The target is COY27_00665, a UPF0235 protein from Candidatus Woesearchaeota, or possibly one domain of it.

Target sequence: MDLNDYIKDGLIKVKVTPNASRTELKFMTKALKLYLQAVPEKGKANAAVIKFFKKEYGLKVEIKSGELSREKVLRVFE

Starting nanobody sequence: QVQLVESGGGSVQAGGSLRLSCAASGSTSSILTKAWFRQAPGKGREGVAVINVYTRYADAVKGRFTISQDNAKNTLYLQMNSLKPEDTAMYYCAADRKFVPGRRWLLPENYAYWGQGTQVTVSS

Modelled complex:
């Protein structure tokens, strides 16, 4: 499985877990999980999600829904 | 690291079909962009098809070629139908970790991993 399996109609559903020991993306059968290192504040968590996809994949994303939730929908716009 | 190995090339008559395969091994879950390139003698490598967030094709192959993948087998495919003599080339599988947006998918320098190529020859 790779990231392409989790992108539908330009949208990515991801479950975000802050305060992880390291930042990593896990490709689970029914879910895409993003672990973020030491990001306790919600505004900083969202910025870290956006930064992660840009840095690691070159994807520009925005939070389409779930801005205050661990279960987020991201929109890919470039 | 990622290793790519192409297969399925060969010789066919114009109008025929071939299906190319690209088997990927290594850290394949980290790959986002996968593409087919081709190179005819005396010419540069040119993009044929890409699959990432989007699927795109070079104008010369639209409607005739289809890129697809089988995630369970870590395999990328190129189904080539209605082949023409001008499709004769060495075909290469290429991959990169990052999304390659817009027309930049056509540029070989945006791809970190390459296969050795498989020859496709289409005779009149």
């Amino acid at each position: 499985m790779d990231l392409n399996d989790y992108i539908k109609d330009g949208l990515i559903k991801v479950k975000v877990t802050p305060n992880a020991s390291r930042t990593e993306l896990k490709f689970m059968t029914k879910a895409l999980k993003l672990y973020l290192q030491a990001v306790p504040e919600k505004g900083k968590a969202n910025a870290a999600v956006i930064k992660f996809f840009k840095k690691e994949y070159g994807l520009k994303v925005e939070i389409k829904s779930g801005e205050l939730s661990r279960e987020k929908v991201l929109r890919v716009f470039e | 690291q990622v290793q790519l190995v192409e297969s399925g090339g060969g010789s066919v008559q114009a109008g025929g079909s071939l299906r190319l395969s690209c088997a990927a091994s290594g850290s394949t879950s980290s790959i986002l962009t996968k593409a087919w390139f081709r190179q005819a003698p005396g010419k540069g490598r040119e993009g044929v098809a890409v699959i990432n967030v989007y699927t795109r094709y070079a104008d010369a192959v639209k409607g005739r070629f289809t890129i697809s993948q089988d995630n369970a087998k870590n395999t990328l495919y190129l189904q080539m139908n209605s082949l023409k003599p001008e499709d004769t080339a060495m075909y290469y599988c290429a991959a990169d970790r990052k999304f390659v947006p817009g027309r930049r998918w056509l540029l070989p320098e945006n791809y970190a991993y390459w296969g050795q190529g498989t020859q496709v020859t289409v005779s009149s």

The site on the target comprises helical residues Leu3 to Asp5 and Lys55 to Tyr57, strand residues Phe27 and Val76, and loop residues Met1, Asp2, Ile7, Gly10, Gly58, Leu59, Phe77 and Glu78. Numbering runs sequentially along each chain, not by an antibody scheme. All structures and outcomes here are computed, and none is measured at the bench.

The starting design is the first incumbent. Step 1 makes the substitution S30L in CDR1, where Ser30 has no assignable contacts because the nanobody cannot be placed reliably on the target. Predicted verdict: about neutral for binding. The larger, greasier side chain leaves the placement just as uncertain, and the incumbent stays.

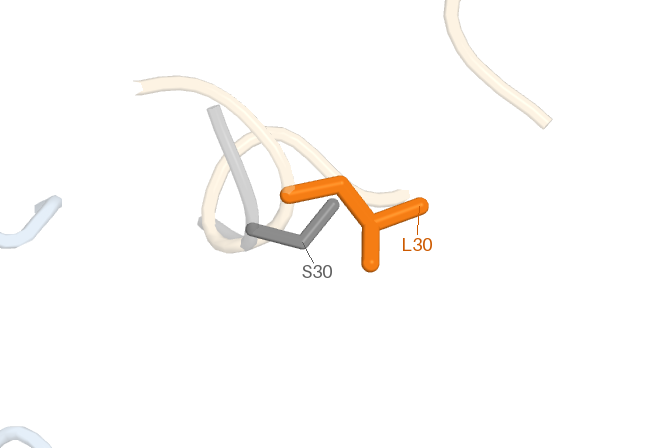
S30L is shown with no target residue near enough to draw; close-ups color the old side chain gray, the new one orange and any target residues blue. Each close-up shows one of several predicted models, with close polar atoms joined by dashes; only those that persist from model to model count as bonds in the text.

Step 2 tries S29T/S30T on two CDR1 serines, neither with a known partner. Swap in the threonines and the nanobody is expected to bind much like the incumbent. There is still no dependable pose, so an extra methyl group beside each hydroxyl seems to change little, and the serines stay.

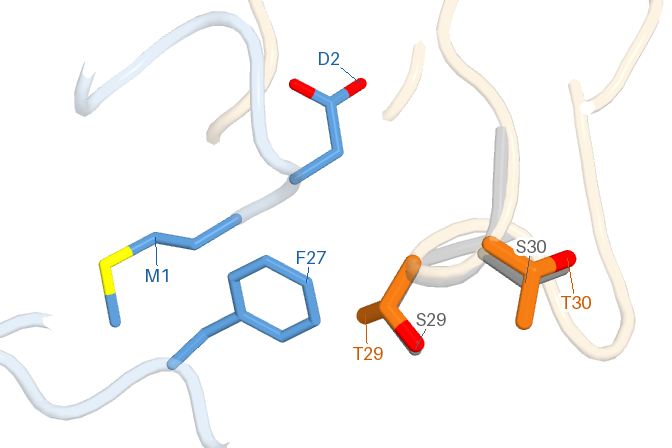
S29T/S30T is shown with target Met1, Asp2 and Phe27.

Step 3, L32F/R97F, puts aromatic rings in place of Leu32 in CDR1 and Arg97 in CDR3, whose contacts are likewise undefined. The modelled interface is plausibly less stable afterward. With neither design docked convincingly, contacts cannot explain the decline, and the pair is dropped.

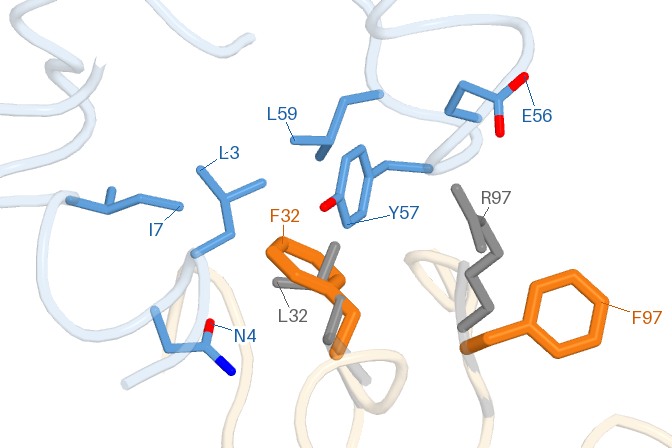
L32F/R97F is shown with target Leu3, Asn4, Ile7, Glu56, Tyr57 and Leu59.

Step 4, Y54W/F99Y, exchanges one aromatic for another in both CDR2 and CDR3, again at positions without established partners. Modelling suggests that the binder gains affinity, and this variant becomes the incumbent. A pose now emerges in which binder Tyr99 forms a main-chain hydrogen bond with the backbone of target Tyr57, rests against target Leu59 and hydrogen-bonds to target Glu78. Binder Trp54 only grazes target Val76 and Glu78. The new hydroxyl may help orient CDR3, but the two substitutions cannot be credited separately.

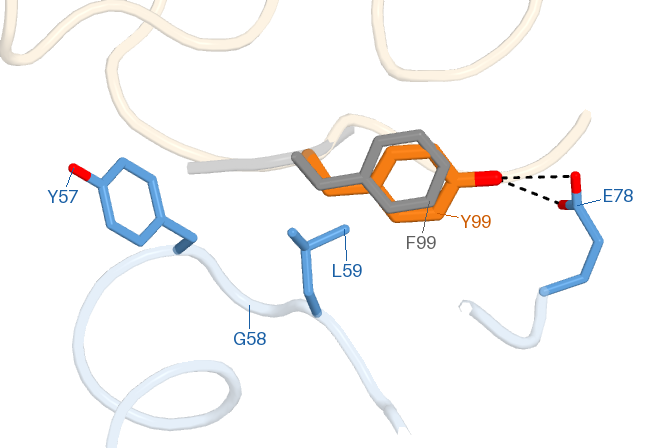
F99Y is shown with target Tyr57, Gly58, Leu59 and Glu78.

Step 5 is R97L/Y99W in CDR3, where Arg97 brushes target Tyr57 and Tyr99 engages target Tyr57, Leu59 and Glu78. Predicted verdict: strongly destabilizing for binding. The nanobody loses its defined placement, and the incumbent stays. An indole may fit poorly where the phenol sits, though removing the arginine's charge could matter too.

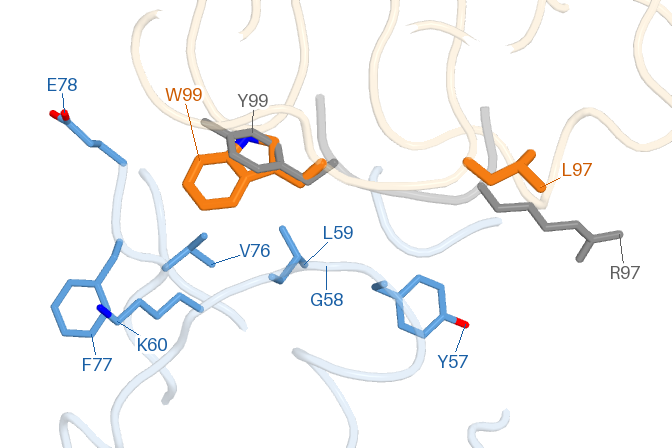
R97L/Y99W is shown with target Tyr57 to Lys60 and Val76 to Glu78.

Step 6 is L32M/V53W. Leu32 in CDR1 lies against target Leu3, Tyr57 and Leu59 and makes a backbone hydrogen bond to target Asn4, while Val53 in CDR2 contacts target Ile7 and Val76. With both swapped in, the nanobody ends up a far stronger predicted binder and the new incumbent.

Binder Met32 keeps the leucine's contacts and adds packing against target Asn4. Binder Trp53 keeps the valine's, reaches target Leu59 and Glu78, and gains a backbone hydrogen bond to target Asn4. In CDR3, Lys98 now bonds to the backbone of target Lys55, and Tyr99 settles against target Glu78. Fuller coverage of the hydrophobic patch is the likely reason, although this step alone cannot apportion the gain.

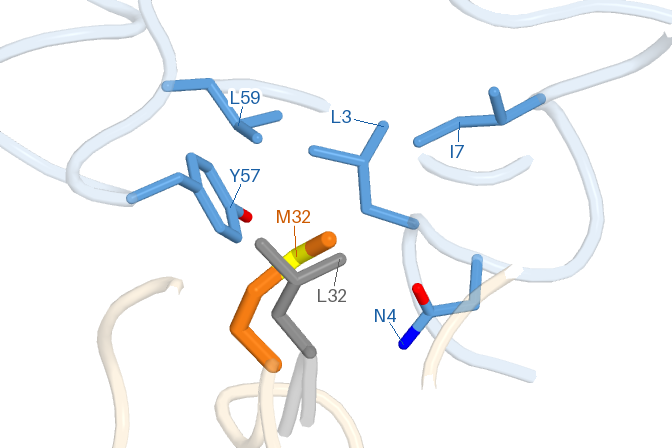
L32M is shown with target Leu3, Asn4, Ile7, Tyr57 and Leu59.

Step 7, W53A, changes the CDR2 residue that meets target Asn4, Ile7, Leu59, Val76 and Glu78. The interface after this substitution is predicted to be far less stable. No reliable pose remains, presumably because a methyl group cannot cover the nonpolar surface that the indole spans. Binder Trp53 stays.

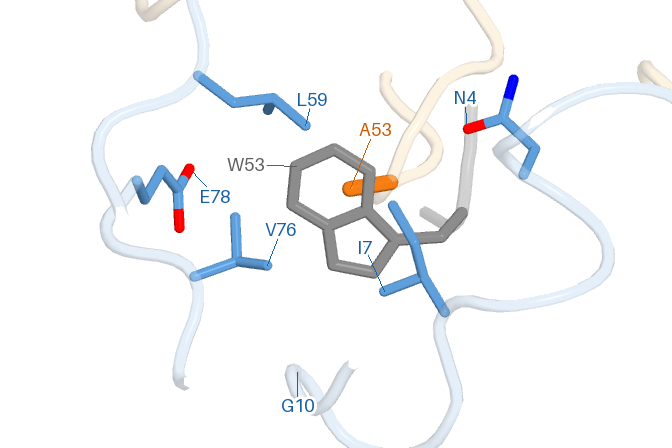
W53A is shown with target Asn4, Ile7, Gly10, Leu59, Val76 and Glu78.

Step 8 is R56G/R97P. Arg56 in CDR2 forms a salt bridge with target Glu78, and Arg97 in CDR3 skims target Glu56 and Tyr57. Modelling suggests that the binder loses affinity, so both arginines stay. The glycine makes no lasting contact, while the proline keeps the same glancing ones. The missing salt bridge is a plausible cause, but both new residues also alter backbone flexibility.

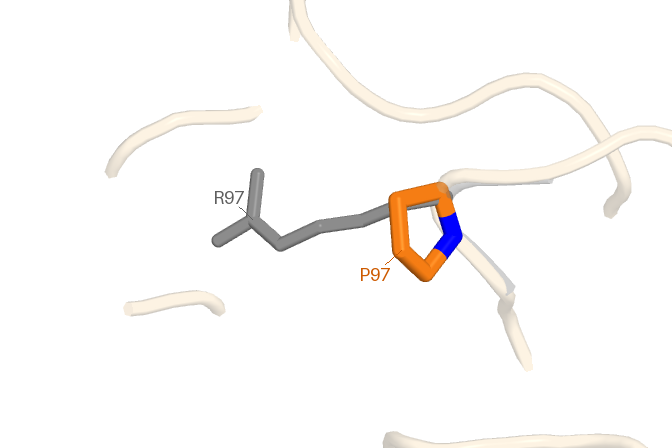
R97P is shown with no target residue close enough to draw.

Step 9, N52S, shortens a CDR2 residue that only lightly touches target Asn4. Computed verdict: destabilizing for binding. Serine makes the same faint contact, so the interface offers no explanation. Binder Asn52 may help shape the loop, and it is retained.

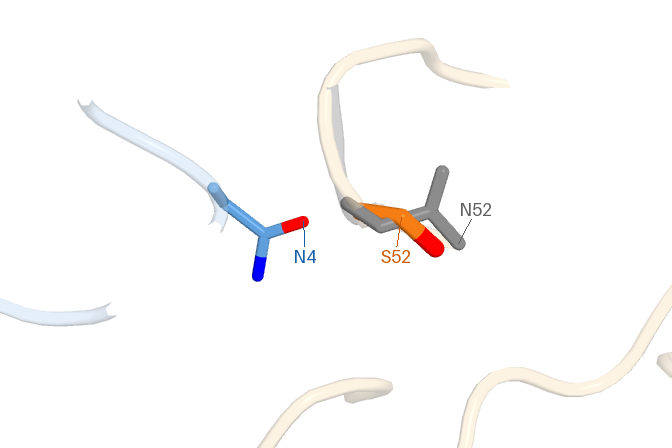
N52S is shown with target Asn4.

Step 10 is W53V/Y99F. Binder Trp53 contacts target Asn4, Ile7, Leu59, Val76 and Glu78, and binder Tyr99 contacts target Tyr57, Leu59 and Glu78. Swap the starting residues back in and the result is a far weaker binder in the model, so the incumbent stands.

Valine reaches only target Ile7 and Val76 and lacks the bond to target Asn4. Phenylalanine preserves the tyrosine's backbone bond and packing, and binder Gly102 gains a backbone hydrogen bond to target Glu78. The contacts point toward binder position 53, in line with step 7, without ruling out a role for the tyrosine hydroxyl.

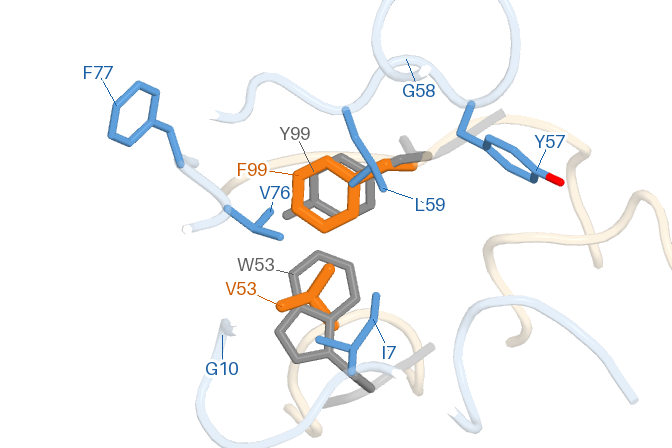
W53V/Y99F is shown with target Ile7, Gly10, Tyr57 to Leu59, Val76 and Phe77.

Step 11, V100F, enlarges a CDR3 residue that has no persistent contact with the target. The modelled interface is plausibly more stable afterward, and the variant becomes the incumbent. Binder Phe100 finds no steady partner either, so contacts do not account for the gain. An effect on the loop's conformation is one possibility.

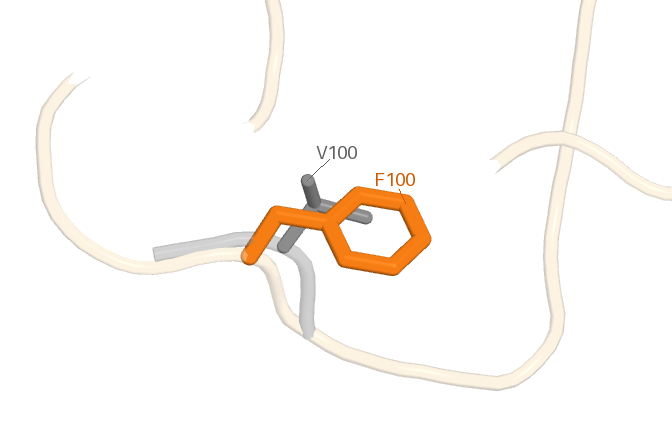
V100F is shown with no target residue within drawing range.

Step 12 is Y99D/P101T in CDR3. Here Tyr99 pairs with the backbone of target Tyr57 and leans on target Leu59 and Glu78, while Pro101 just reaches that glutamate. Modelling suggests a large loss of affinity, and the incumbent stays. The variant has no trustworthy pose. Aspartate removes the ring and probably repels target Glu78, and losing the proline may also loosen the loop.

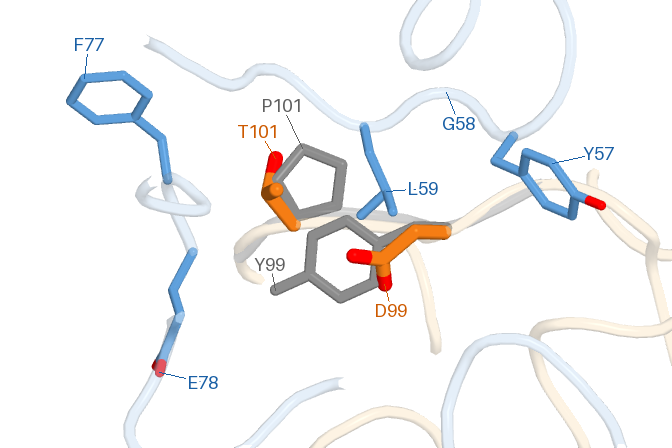
Y99D/P101T is laid onto the earlier design's pose, with target Tyr57, Gly58, Leu59, Phe77 and Glu78.

Step 13 is S29G/N52A. Ser29 in CDR1 grazes target Met1, Asp2 and Phe27, and Asn52 in CDR2 grazes target Asn4. Predicted verdict: strongly destabilizing for binding, so neither substitution is kept.

The glycine brushes only target Asp2 and the alanine still brushes target Asn4, but contacts shift elsewhere. Binder Lys34 loses its salt bridge to target Asp2, and binder Met32 trades packing on target Asn4 and Leu59 for that aspartate. Binder Trp53 picks up target Gly10, and binder Lys98 picks up target Glu56. One or both replaced residues may therefore help position the main contact makers.

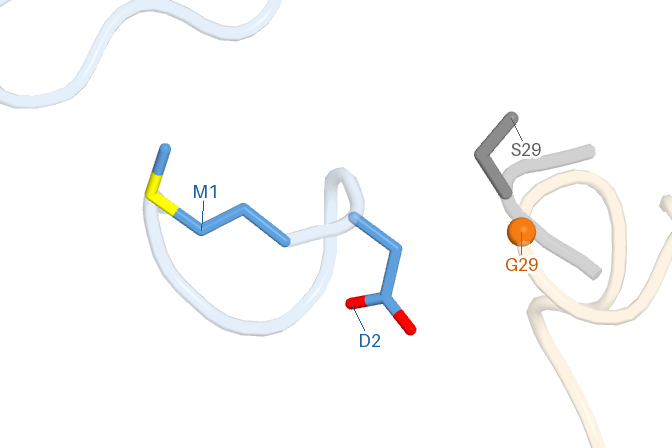
S29G is shown with target Met1 and Asp2.

Step 14 is S30T/I31H in CDR1, where Ser30 lightly touches target Tyr57 and Ile31 skims target Asp2 and Asn4. With these swapped in, the nanobody ends up a weaker predicted binder, and the incumbent holds. The threonine has no stable contact and the histidine only grazes target Asp2, although binder Arg97 gains a hydrogen bond to the backbone of target Glu56. These small shifts leave the cause unclear.

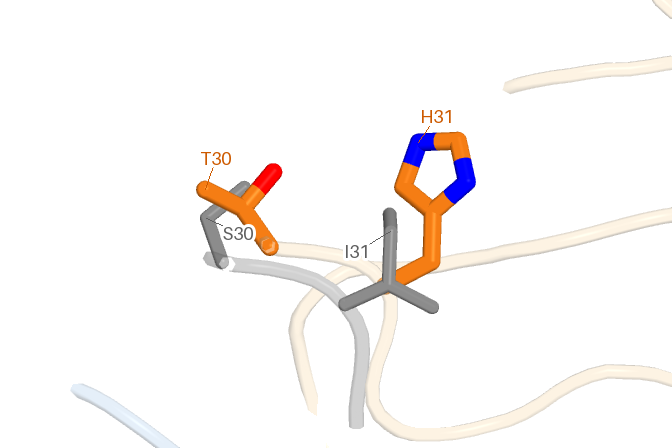
S30T/I31H is shown with no target residue near enough to draw.

Step 15, K98E, reverses the charge of a CDR3 lysine that lies along target Tyr57 and hydrogen-bonds to the backbone of target Lys55. The computed interface is far less stable afterward, and the lysine stays. The variant cannot be docked with confidence. Glutamate cannot donate that hydrogen bond, and it is probably unwelcome near target Glu56.

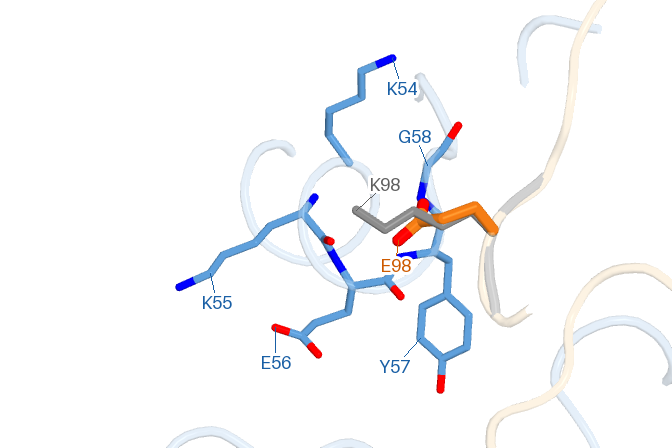
K98E is laid onto the earlier design's pose, with target Lys54 to Gly58.

Step 16, M32L, restores the starting CDR1 residue where methionine contacts target Leu3, Asn4, Tyr57 and Leu59. Modelling suggests that the binder loses affinity, so the methionine stays. Leucine keeps the backbone bond to target Asn4 but no longer packs against it, while binder Ser29 and Arg97 gain packing on target Phe27 and Tyr57, respectively. This isolates a contribution from methionine, whose unbranched, flexible chain probably fits the patch more closely.

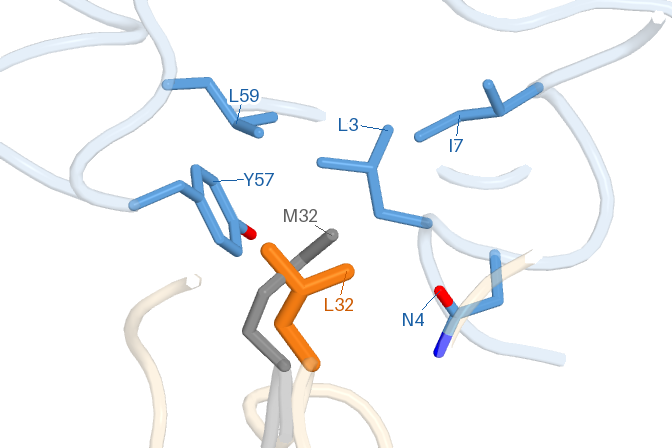
M32L is shown with target Leu3, Asn4, Ile7, Tyr57 and Leu59.

The best design overall is the incumbent from step 11, carrying L32M/V53W/Y54W/F99Y/V100F. It is predicted to bind far better than the start, with moderate confidence in the modelled interface.

Final sequence: QVQLVESGGGSVQAGGSLRLSCAASGSTSSIMTKAWFRQAPGKGREGVAVINWWTRYADAVKGRFTISQDNAKNTLYLQMNSLKPEDTAMYYCAADRKYFPGRRWLLPENYAYWGQGTQVTVSS

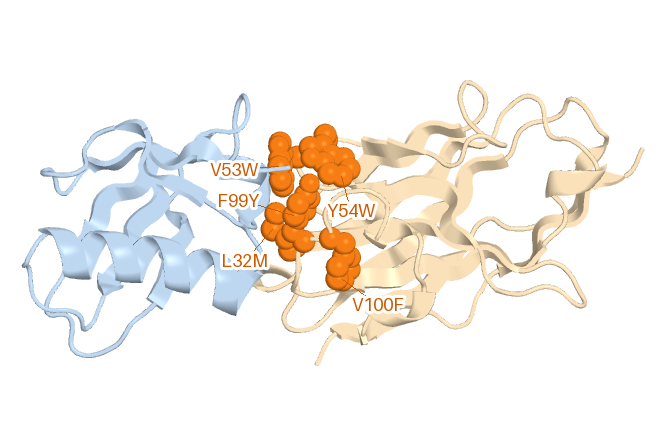
The whole final complex is shown with the target pale blue, the binder pale orange and the side chains that differ from the start as orange spheres.

The predictions favor a binder that covers the patch formed by target Leu3, Ile7, Tyr57, Leu59 and Val76 using all three CDRs. On the binder, that means a flexible methionine at 32, a broad tryptophan at 53, and tyrosine at 99 with its backbone paired to target Tyr57. Phenylalanine at 100 helps without steady contact, while binder Trp54 rests on target Glu78 but is never tested alone.

Around the patch, the models favor positive charges and hydrogen-bond donors. Binder Lys34, Arg56 and Arg97 form salt bridges with target Asp2, Glu78 and Glu56, respectively. Binder Lys98 bonds to the backbone of target Lys55, and framework Asn71 bonds to target Asp5.

The predictions argue against shrinking binder Trp53 or Asn52, returning to leucine at 32, or putting an acid at 98. Aspartate or tryptophan at 99 and removal of the arginines also look unfavorable, though that evidence comes only from paired substitutions.